The surface this antibody covered on its target, a PadR family transcriptional regulator, was largely helical. It included a patch of aromatic and aliphatic side chains, an acidic loop beside that patch, and a neighboring stretch bearing arginines. All structures and effects described here were computed, and none was confirmed by experiment.

Target sequence: MDDLTGLQRDLLFAVAGQDDPHYLAIKQDLQAYYEKAIYNGHDREFRTRRLFPNLDTLIEKELVERERRGQDMDRYHVTDEGYRVIDERHAWERERVDR

Starting antibody variable domains: VH: DVQLQESGPSLVKPSQTLSLTCSVTGDSITYSKWSWIRKFPGNRLEYMGYVYFYGYTNYNPSLKSRISITRDTSKNQYYLDLNSVTTEDTATYYCANLKNGYWGQGTLVTVSA VL: DIVLTQSPATLSVTPGNSVSLSCRASQSVEDSLHWYQQKSHESPRLLIKAASTRLSGIPSRFSGSGSGTDFTLSINSVETEDFGMYFCQQTYGAQYTFGGGTKLEIK

A model of the two together, with the target as the first chain:
């Protein structure tokens, strides 16, 4: 569907379904994902400085929207289109594994 | 219309594994964090951990060697396994979606010989 | 872990009077603090999300305020159904924590 980088896709997932989608919560989940899930063939050095530019790209692509809640209390929400991207990627991966 | 319901044994012997199921209706568990929380005698609440997208988990460090939270999206269920229990694990166990404040009714699990 | 300290531990009130319950965090949680009510033999009920956002169906006599480290739940004109336990909870840190609770009881 979209030309998302691996980090942008992972960030989209880390925003999806947050209890309270503030920046730190998203960062902490992404760090937990990289620390526990896999490091063979992936960048083992997660760098939080890349999160804002990649969030901005997801917002530009209309996959994530920003809710302003005052100074430094923004929230981030996956849009309907963002969920479609997640669903299509998830279904595609299952089909390839079953081949 | 989202409902959560805990199920499992109410009595577990020390050193055994406490195993609970949370059944969710009214929404898919695929994309949200799904939590386990317990309430001890004396009204102290403890957050135990969650399972999230692609099955990755985050656990309370005080439990990390004993806890496992897993899910089965095809059954719309998620699970708690707490190994090597002692009487100090006696509590009411809740499954919850904290984003919307949905909690199960809770199940009392007593650890006793 | 972020420690949430609730005070007082017990608050006795005559119905019709107003009360305030305090929750103090050991470090800033911005506005990522939530308030629950739990009556005997019931599950926790989310009242206030993100410091001040009252959930649908929660009576307007409940209000929340604060940010950073100091938070207040206010109940204007307490009713008999309001008695029970009140907990604060934070979702700012990697490990969610609950306060120790305030018991609201009839005076």
């Amino acid at each position: 569907m979209d030309d998302l980088t691996g980090l942008q896709r992972d960030l989209l997932f880390a925003v999806a379904g947050q209890d309270d989608p503030h920046y730190l919560a998203i960062k902490q989940d992404l760090q937990a994902y990289y620390e526990k899930a896999i490091y063979n063939g992936h960048d083992r050095e997660f760098r939080t400085r890349r999160l804002f530019p990649n969030l901005d790209t997801l917002i530009e692509k209309e996959l994530v929207e920003r809710e302003r809640r005052g100074q430094d209390m923004d929230r981030y929400h996956v849009t309907d289109e963002g969920y479609r991207v997640i669903d299509e990627r998830h279904a595609w991966e299952r089909e390839r594994v079953d081949r | 219309d989202v409902q959560l319901q805990e199920s499992g044994p109410s009595l577990v012997k020390p050193s055994q594994t406490l195993s609970l199921t949370c059944s969710v209706t009214g929404d898919s568990i695929t994309y949200s964090k799904w939590s386990w929380i317990r309430k001890f005698p004396g009204n102290r609440l403890e957050y135990m951990g969650y399972v999230y997208f692609y099955g990755y988990t985050n656990y309370n460090p005080s439990l990390k060697s004993r806890i496992s939270i897993t899910r089965d999206t095809s059954k719309n269920q998620y699970y708690l396994d707490l190994n090597s229990v002692t009487t100090e694990d006696t509590a009411t166990y809740y499954c919850a979606n904290l984003k919307n404040g949905y909690w199960g009714q809770g199940t009392l699990v007593t650890v006793s010989a | 872990d972020i420690v949430l300290t609730q005070s007082p531990a017990t608050l006795s009130v005559t119905p019709g009077n107003s009360v305030s319950l305090s929750c103090r965090a050991s470090q800033s949680v911005e506005d990522s603090l939530h308030w629950y009510q739990q009556k005997s033999h019931e599950s926790p009920r989310l009242l206030i999300k993100a410091a001040s956002t009252r959930l649908s169906g929660i009576p307007s006599r409940f209000s929340g305020s604060g940010s950073g480290t100091d938070f207040t739940l206010s109940i204007n004109s307490v009713e008999t159904e309001d008695f029970g336990m009140y907990f604060c909870q934070q979702t700012y840190g990697a490990q969610y924590t609950f306060g120790g609770g305030t018991k609201l009881e009839i005076k």

The prefixes H: and L: mark the antibody's heavy and light chains, and residues without a prefix belong to the target. Numbering is sequential along each chain. Each round was built on the current lead, the best design up to that point, and compared with it.

Round 1 changed L:tyrosine 92 to phenylalanine in CDR-L3, and computed binding went up. The tyrosine had rested against His22 and Leu24, while the phenylalanine kept only Leu24. Elsewhere, the backbone of L:Ala50 gained a hydrogen bond to Arg69, so removing the hydroxyl may have let the light chain settle differently. This variant became the current lead.

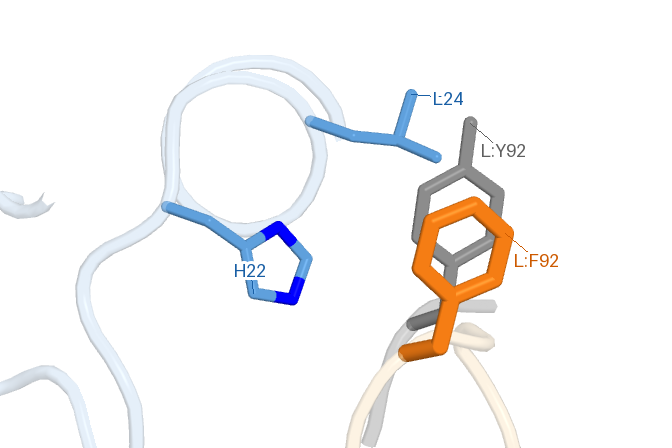
L:tyrosine 92 to phenylalanine beside His22 and Leu24, with the old side chain gray, the new one orange and target residues blue. Here and below, any dashes link polar atoms that lie close in one sampled model; some don't hold up in repeat predictions, and the text doesn't count them.

Round 2, H:tyrosine 56 to asparagine in CDR-H2, left computed binding about the same. Both side chains lay against Tyr33, suggesting that a smaller residue could supply that contact in this setting. The current lead kept its tyrosine.

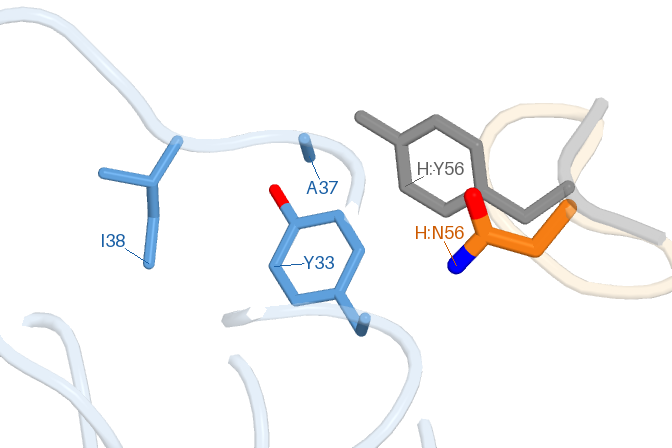
H:tyrosine 56 to asparagine, with Tyr33, Ala37 and Ile38.

In round 3, H:phenylalanine 53 to threonine in CDR-H2 was predicted to destabilize the complex. The ring had nestled among Phe13, Ala14 and Tyr33, a hydrophobic patch with which the short threonine made no lasting contact. H:Tyr52 also lost hydrogen bonds to Gln18 and the Ala14 backbone. A new bond from H:Lys99 to Tyr83 apparently did not compensate, and phenylalanine stayed.

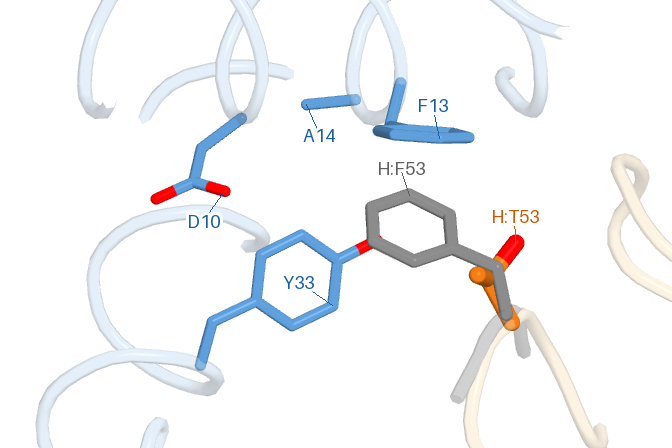
H:phenylalanine 53 to threonine, with Asp10, Phe13, Ala14 and Tyr33.

Round 4 took H:lysine 33 to aspartate in CDR-H1, and computed binding fell sharply. The lysine had formed a salt bridge with Asp29, touched Asp19 and shared a backbone hydrogen bond with Gly17. The variant could not be placed reliably on the target, so its contacts are unknown. Putting a negative charge between two acidic residues probably turned attraction into repulsion, and the replacement was dropped.

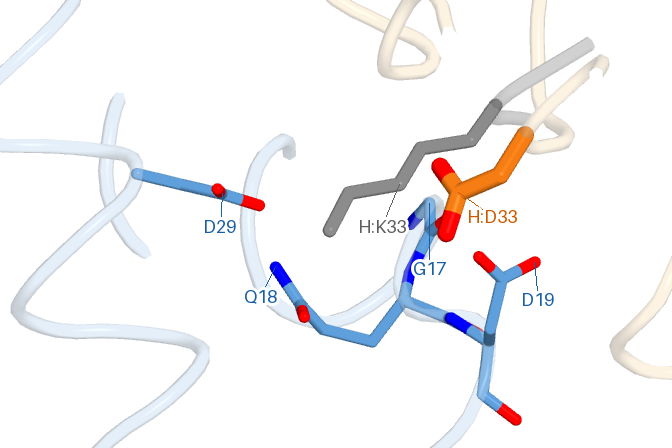
H:lysine 33 to aspartate, overlaid on the earlier design's pose, with Gly17, Gln18, Asp19 and Asp29.

Round 5, L:aspartate 31 to leucine in CDR-L1, was expected to hurt badly. The aspartate had paired with Arg69 and Arg75 and leaned on Met73. Leucine, which cannot form salt bridges, only grazed Met73 and Arg75. The bond from L:Ala50 to Arg69 and the contact of H:Tyr54 with Phe13 disappeared too. Lost charge pairing was the likeliest cause, and aspartate was retained.

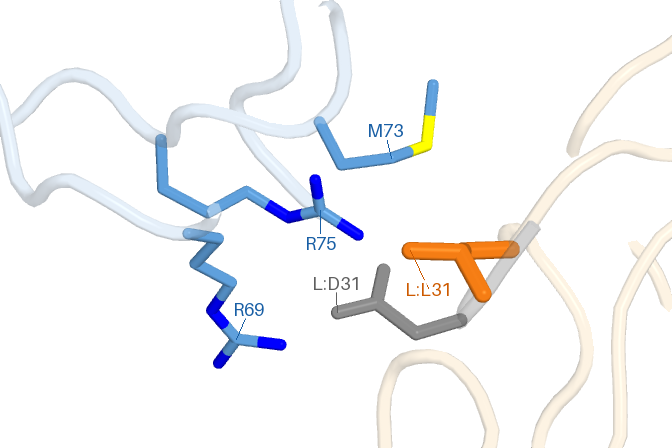
L:aspartate 31 to leucine, with Arg69, Met73 and Arg75.

Round 6 combined H:phenylalanine 53 to tyrosine with two CDR-H3 replacements, H:leucine 98 to serine and H:lysine 99 to arginine. Together they were predicted to destabilize the complex. H:Tyr53 held Phe13 but gave up Ala14 and Tyr33, and H:Tyr54 slipped off Phe13. Both new CDR-H3 residues still touched Asp19, and the arginine added a hydrogen bond to Tyr83. Poorer hydrophobic packing may have been responsible, but no single replacement could be blamed, and none was kept.

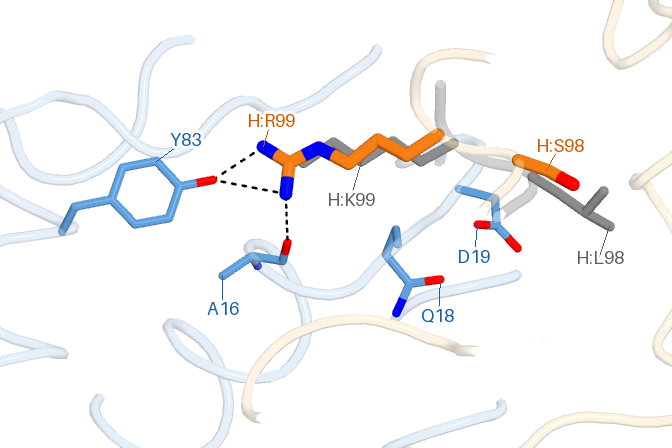
H:lysine 99 to arginine and H:leucine 98 to serine, with Ala16, Gln18, Asp19 and Tyr83.

In round 7, L:glycine 93 to glutamate in CDR-L3 made no appreciable difference to computed binding. Either residue merely brushed Gln28, so the added carboxylate seemed to find no partner. Glycine remained.

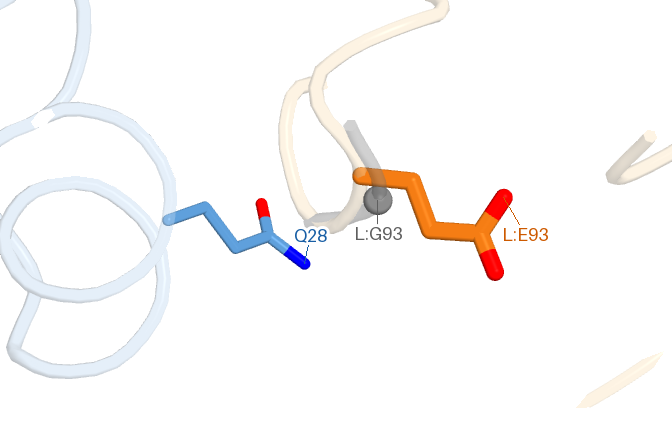
L:glycine 93 to glutamate, with Gln28.

With L:serine 32 to valine in round 8, computed binding went down. This CDR-L1 serine had donated a hydrogen bond to Asp20, whereas valine could only sit against Asp20 and His22. L:Thr91 lost its own bond to Asp20, and L:Asp31 moved near the similarly charged Asp72. Covering a carboxylate while removing its polar partners was probably costly, and the serine stayed.

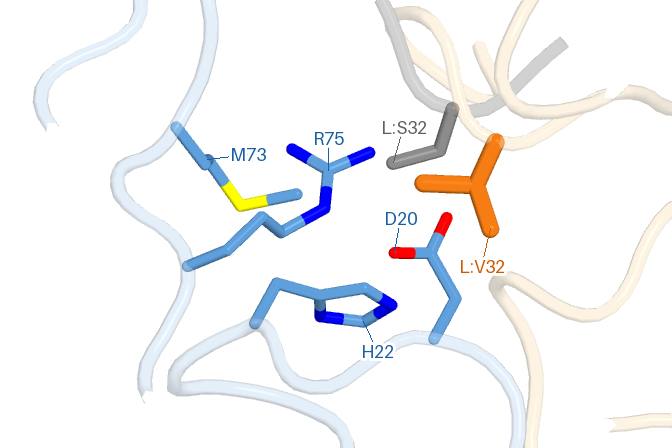
L:serine 32 to valine, with Asp20, His22, Met73 and Arg75.

Round 9 brought H:tyrosine 54 to tryptophan, H:threonine 57 to leucine and H:leucine 98 to phenylalanine, a set expected to hurt. In CDR-H2, the tryptophan kept Phe13 and reached Tyr33 but gave up a hydrogen bond to Arg9, while H:Leu57 lacked the earlier backbone bond to Lys36. H:Phe98 still touched Asp19. Other heavy-chain residues lost bonds to Gly17, Gln18 and Asp29, which may have outweighed new contacts with His90 and Tyr83. The individual effects could not be separated, and the set was discarded.

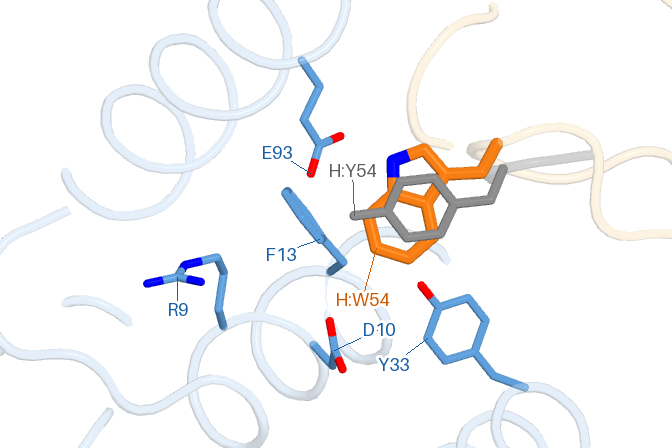
H:tyrosine 54 to tryptophan, with Arg9, Asp10, Phe13, Tyr33 and Glu93.

Round 10 changed H:tyrosine 52 to tryptophan in CDR-H2, and computed binding held roughly steady. Tyrosine had hydrogen-bonded to Gln18 and the Ala14 backbone while touching Gly17 and Asp29. Tryptophan lay against Ala14 and Asp29 without those bonds, and H:Tyr54 lost Phe13. The broader ring may have offset these losses, but the current lead was unchanged.

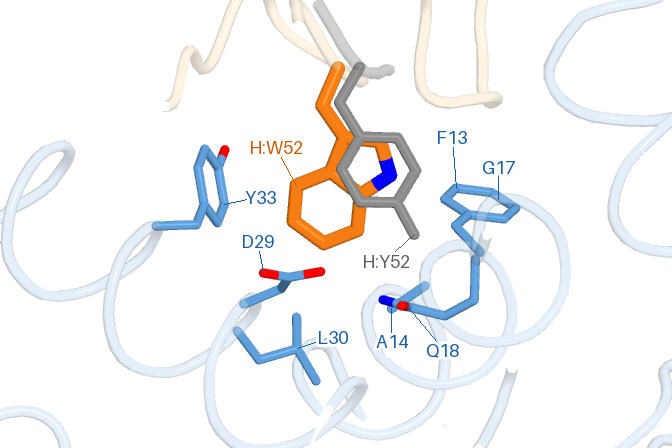
H:tyrosine 52 to tryptophan, with target residues including Ala14, Gly17, Gln18 and Asp29.

In round 11, H:tyrosine 31 to leucine in CDR-H1 was predicted to stabilize the complex. Tyrosine had contacted Ile86 and His90 and hydrogen-bonded to Asp87. Leucine instead fitted against Phe13 and Ile86, while H:Tyr52 switched its bond from the Gln18 side chain to that residue's backbone. A compact nonpolar group apparently suited this hydrophobic spot better, and the variant became the current lead.

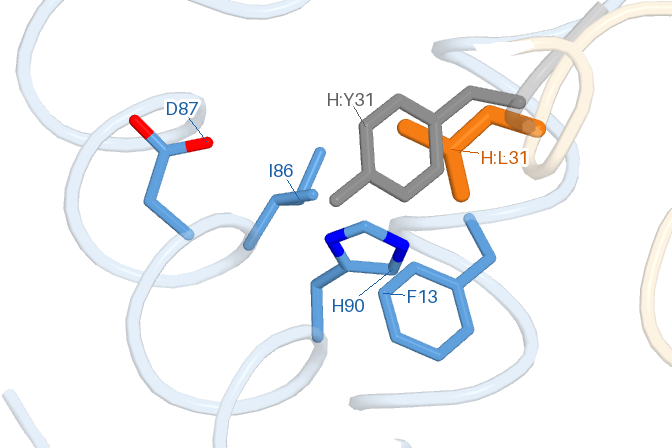
H:tyrosine 31 to leucine, with Phe13, Ile86, Asp87 and His90.

Round 12 repeated H:tyrosine 56 to asparagine on the new lead, and computed binding dropped. The ring now spanned Ala32, Tyr33 and Lys36, so there was probably more to lose than in round 2. Asparagine kept Tyr33 and hydrogen-bonded to Lys36, but H:Phe53 lost Tyr33 and H:Tyr52 lost its bond to the Gln18 backbone. Tyrosine was retained.

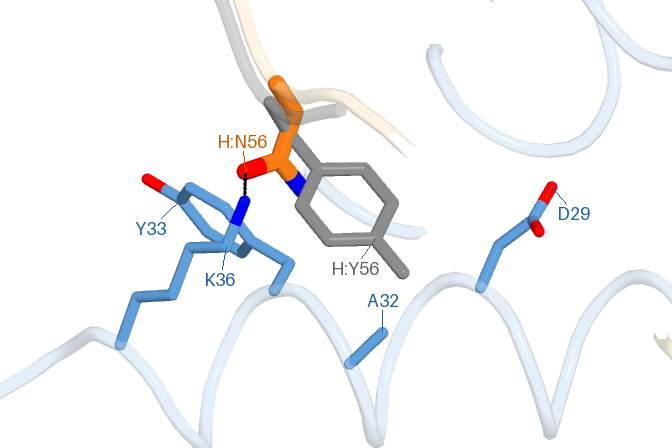
H:tyrosine 56 to asparagine, with Asp29, Ala32, Tyr33 and Lys36.

Round 13, L:threonine 91 to tyrosine in CDR-L3, was expected neither to help nor to hurt. Hydrogen bonds to Asp20 and His22 gave way to a ring lying across Asp19 and Asp20. The backbone of L:Phe92 picked up His22, and L:Glu30 took over the Arg75 salt bridge from L:Asp31, while heavy-chain backbone bonds to Gly17 and Asp19 were lost. Gains and losses seemed to cancel, and the replacement was not adopted.

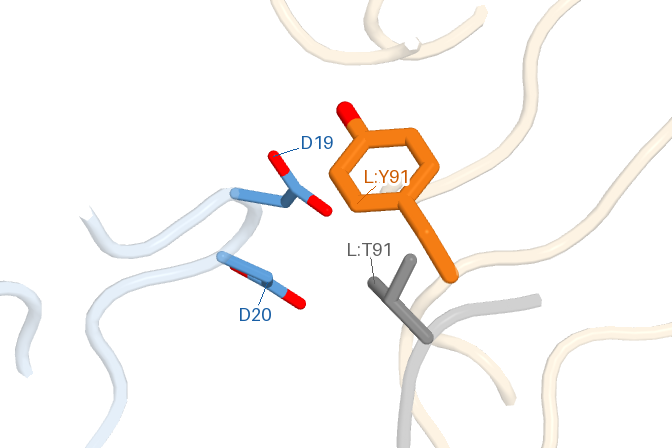
L:threonine 91 to tyrosine, with Asp19 and Asp20.

Round 14 joined H:leucine 98 to isoleucine, H:lysine 99 to arginine and L:threonine 91 to tyrosine, and computed binding rose. All three new residues pressed against Asp19, with the tyrosine also covering Asp20 and the arginine preserving hydrogen bonds to Ala16 and Asp19. Farther off, H:Tyr52 gained packing with Ala14 and Gln18, and H:Phe53 with Leu30, although backbone bonds to Gly17 and Lys36 were lost. A closer overall fit may explain the gain. The tyrosine alone had been neutral and the others were never isolated, so credit went to the set, which became the current lead.

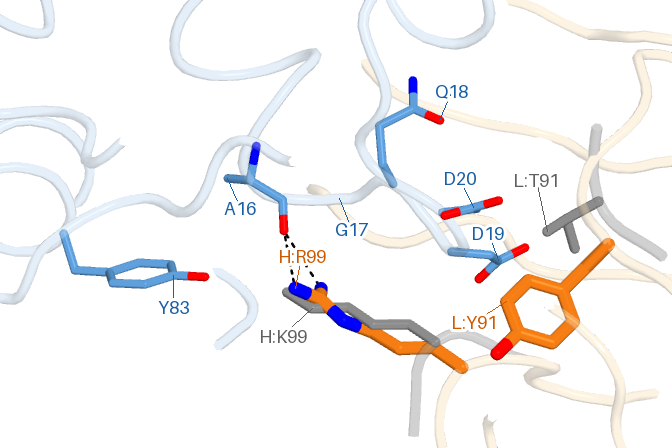
H:lysine 99 to arginine and L:threonine 91 to tyrosine, with Ala16 through Asp20 and Tyr83.

Round 15 returned to H:tyrosine 56 to asparagine, with essentially no change in computed binding. The ring had covered Asp29, Ala32 and Tyr33. Asparagine still touched the latter two and hydrogen-bonded to the backbones of Asp29 and Tyr33, plausibly making up for its smaller surface. The current lead stood.

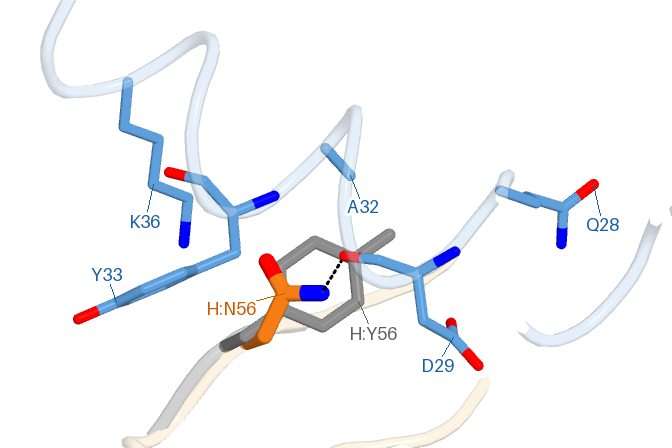
H:tyrosine 56 to asparagine, with Gln28, Asp29, Ala32, Tyr33 and Lys36.

In round 16, H:asparagine 100 to serine in CDR-H3 was predicted to leave the complex about as stable as before. Neither residue engaged the target consistently, which probably explains the indifference, and asparagine stayed.

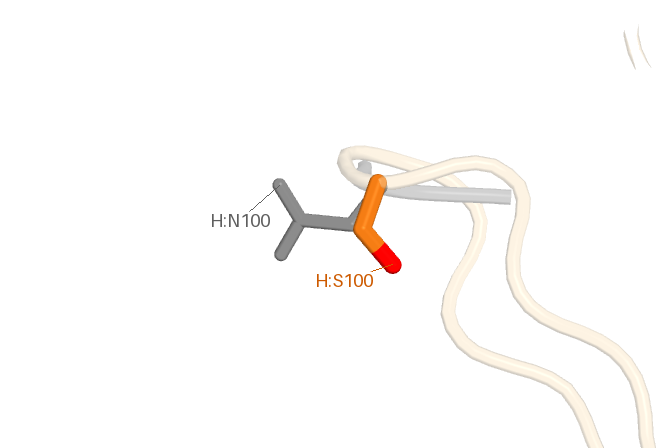
H:asparagine 100 to serine, with no target residue near enough to be drawn.

The best design overall was the lead from round 14, with a confidently modelled interface and computed binding far above that of the start. It carried H:Leu31, H:Ile98, H:Arg99, L:Tyr91 and L:Phe92.

Final sequences: VH: DVQLQESGPSLVKPSQTLSLTCSVTGDSITLSKWSWIRKFPGNRLEYMGYVYFYGYTNYNPSLKSRISITRDTSKNQYYLDLNSVTTEDTATYYCANIRNGYWGQGTLVTVSA VL: DIVLTQSPATLSVTPGNSVSLSCRASQSVEDSLHWYQQKSHESPRLLIKAASTRLSGIPSRFSGSGSGTDFTLSINSVETEDFGMYFCQQYFGAQYTFGGGTKLEIK

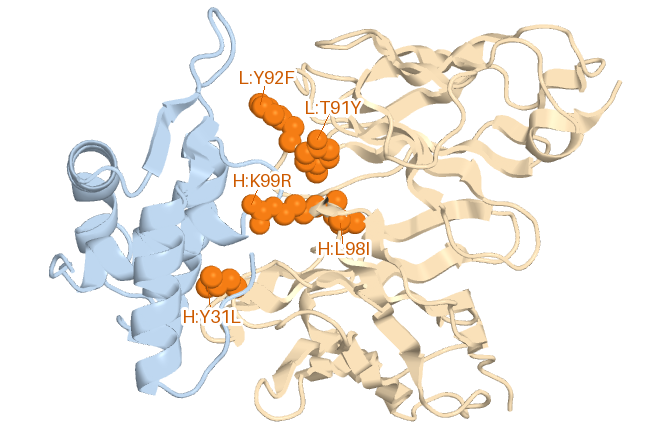
The whole final complex, with the target pale blue, the antibody pale orange and side chains that differ from the start as orange spheres.

Against this target, the predictions favor matched charges above all: a positive H:Lys33 facing Asp29 and a negative L:Asp31 facing Arg69. On the hydrophobic helical patch, they favor an aliphatic H:Leu31 against Phe13 and Ile86, and an aromatic H:Phe53 against Ala14, Leu30 and Tyr33. At the acidic loop, they favor a small hydrogen-bond donor, L:Ser32, for Asp20, the combination of H:Ile98, H:Arg99 and L:Tyr91 around Asp19, and a ring without a hydroxyl, L:Phe92, nearby. H:Tyr52, L:Gly93 and H:Asn100 each tolerated the one alternative tried, whereas asparagine in place of H:Tyr56 was at best neutral. The changes to avoid, by these predictions, are reversing or removing the paired charges, shrinking H:Phe53 to a small polar residue, and trading L:Ser32 for a nonpolar one.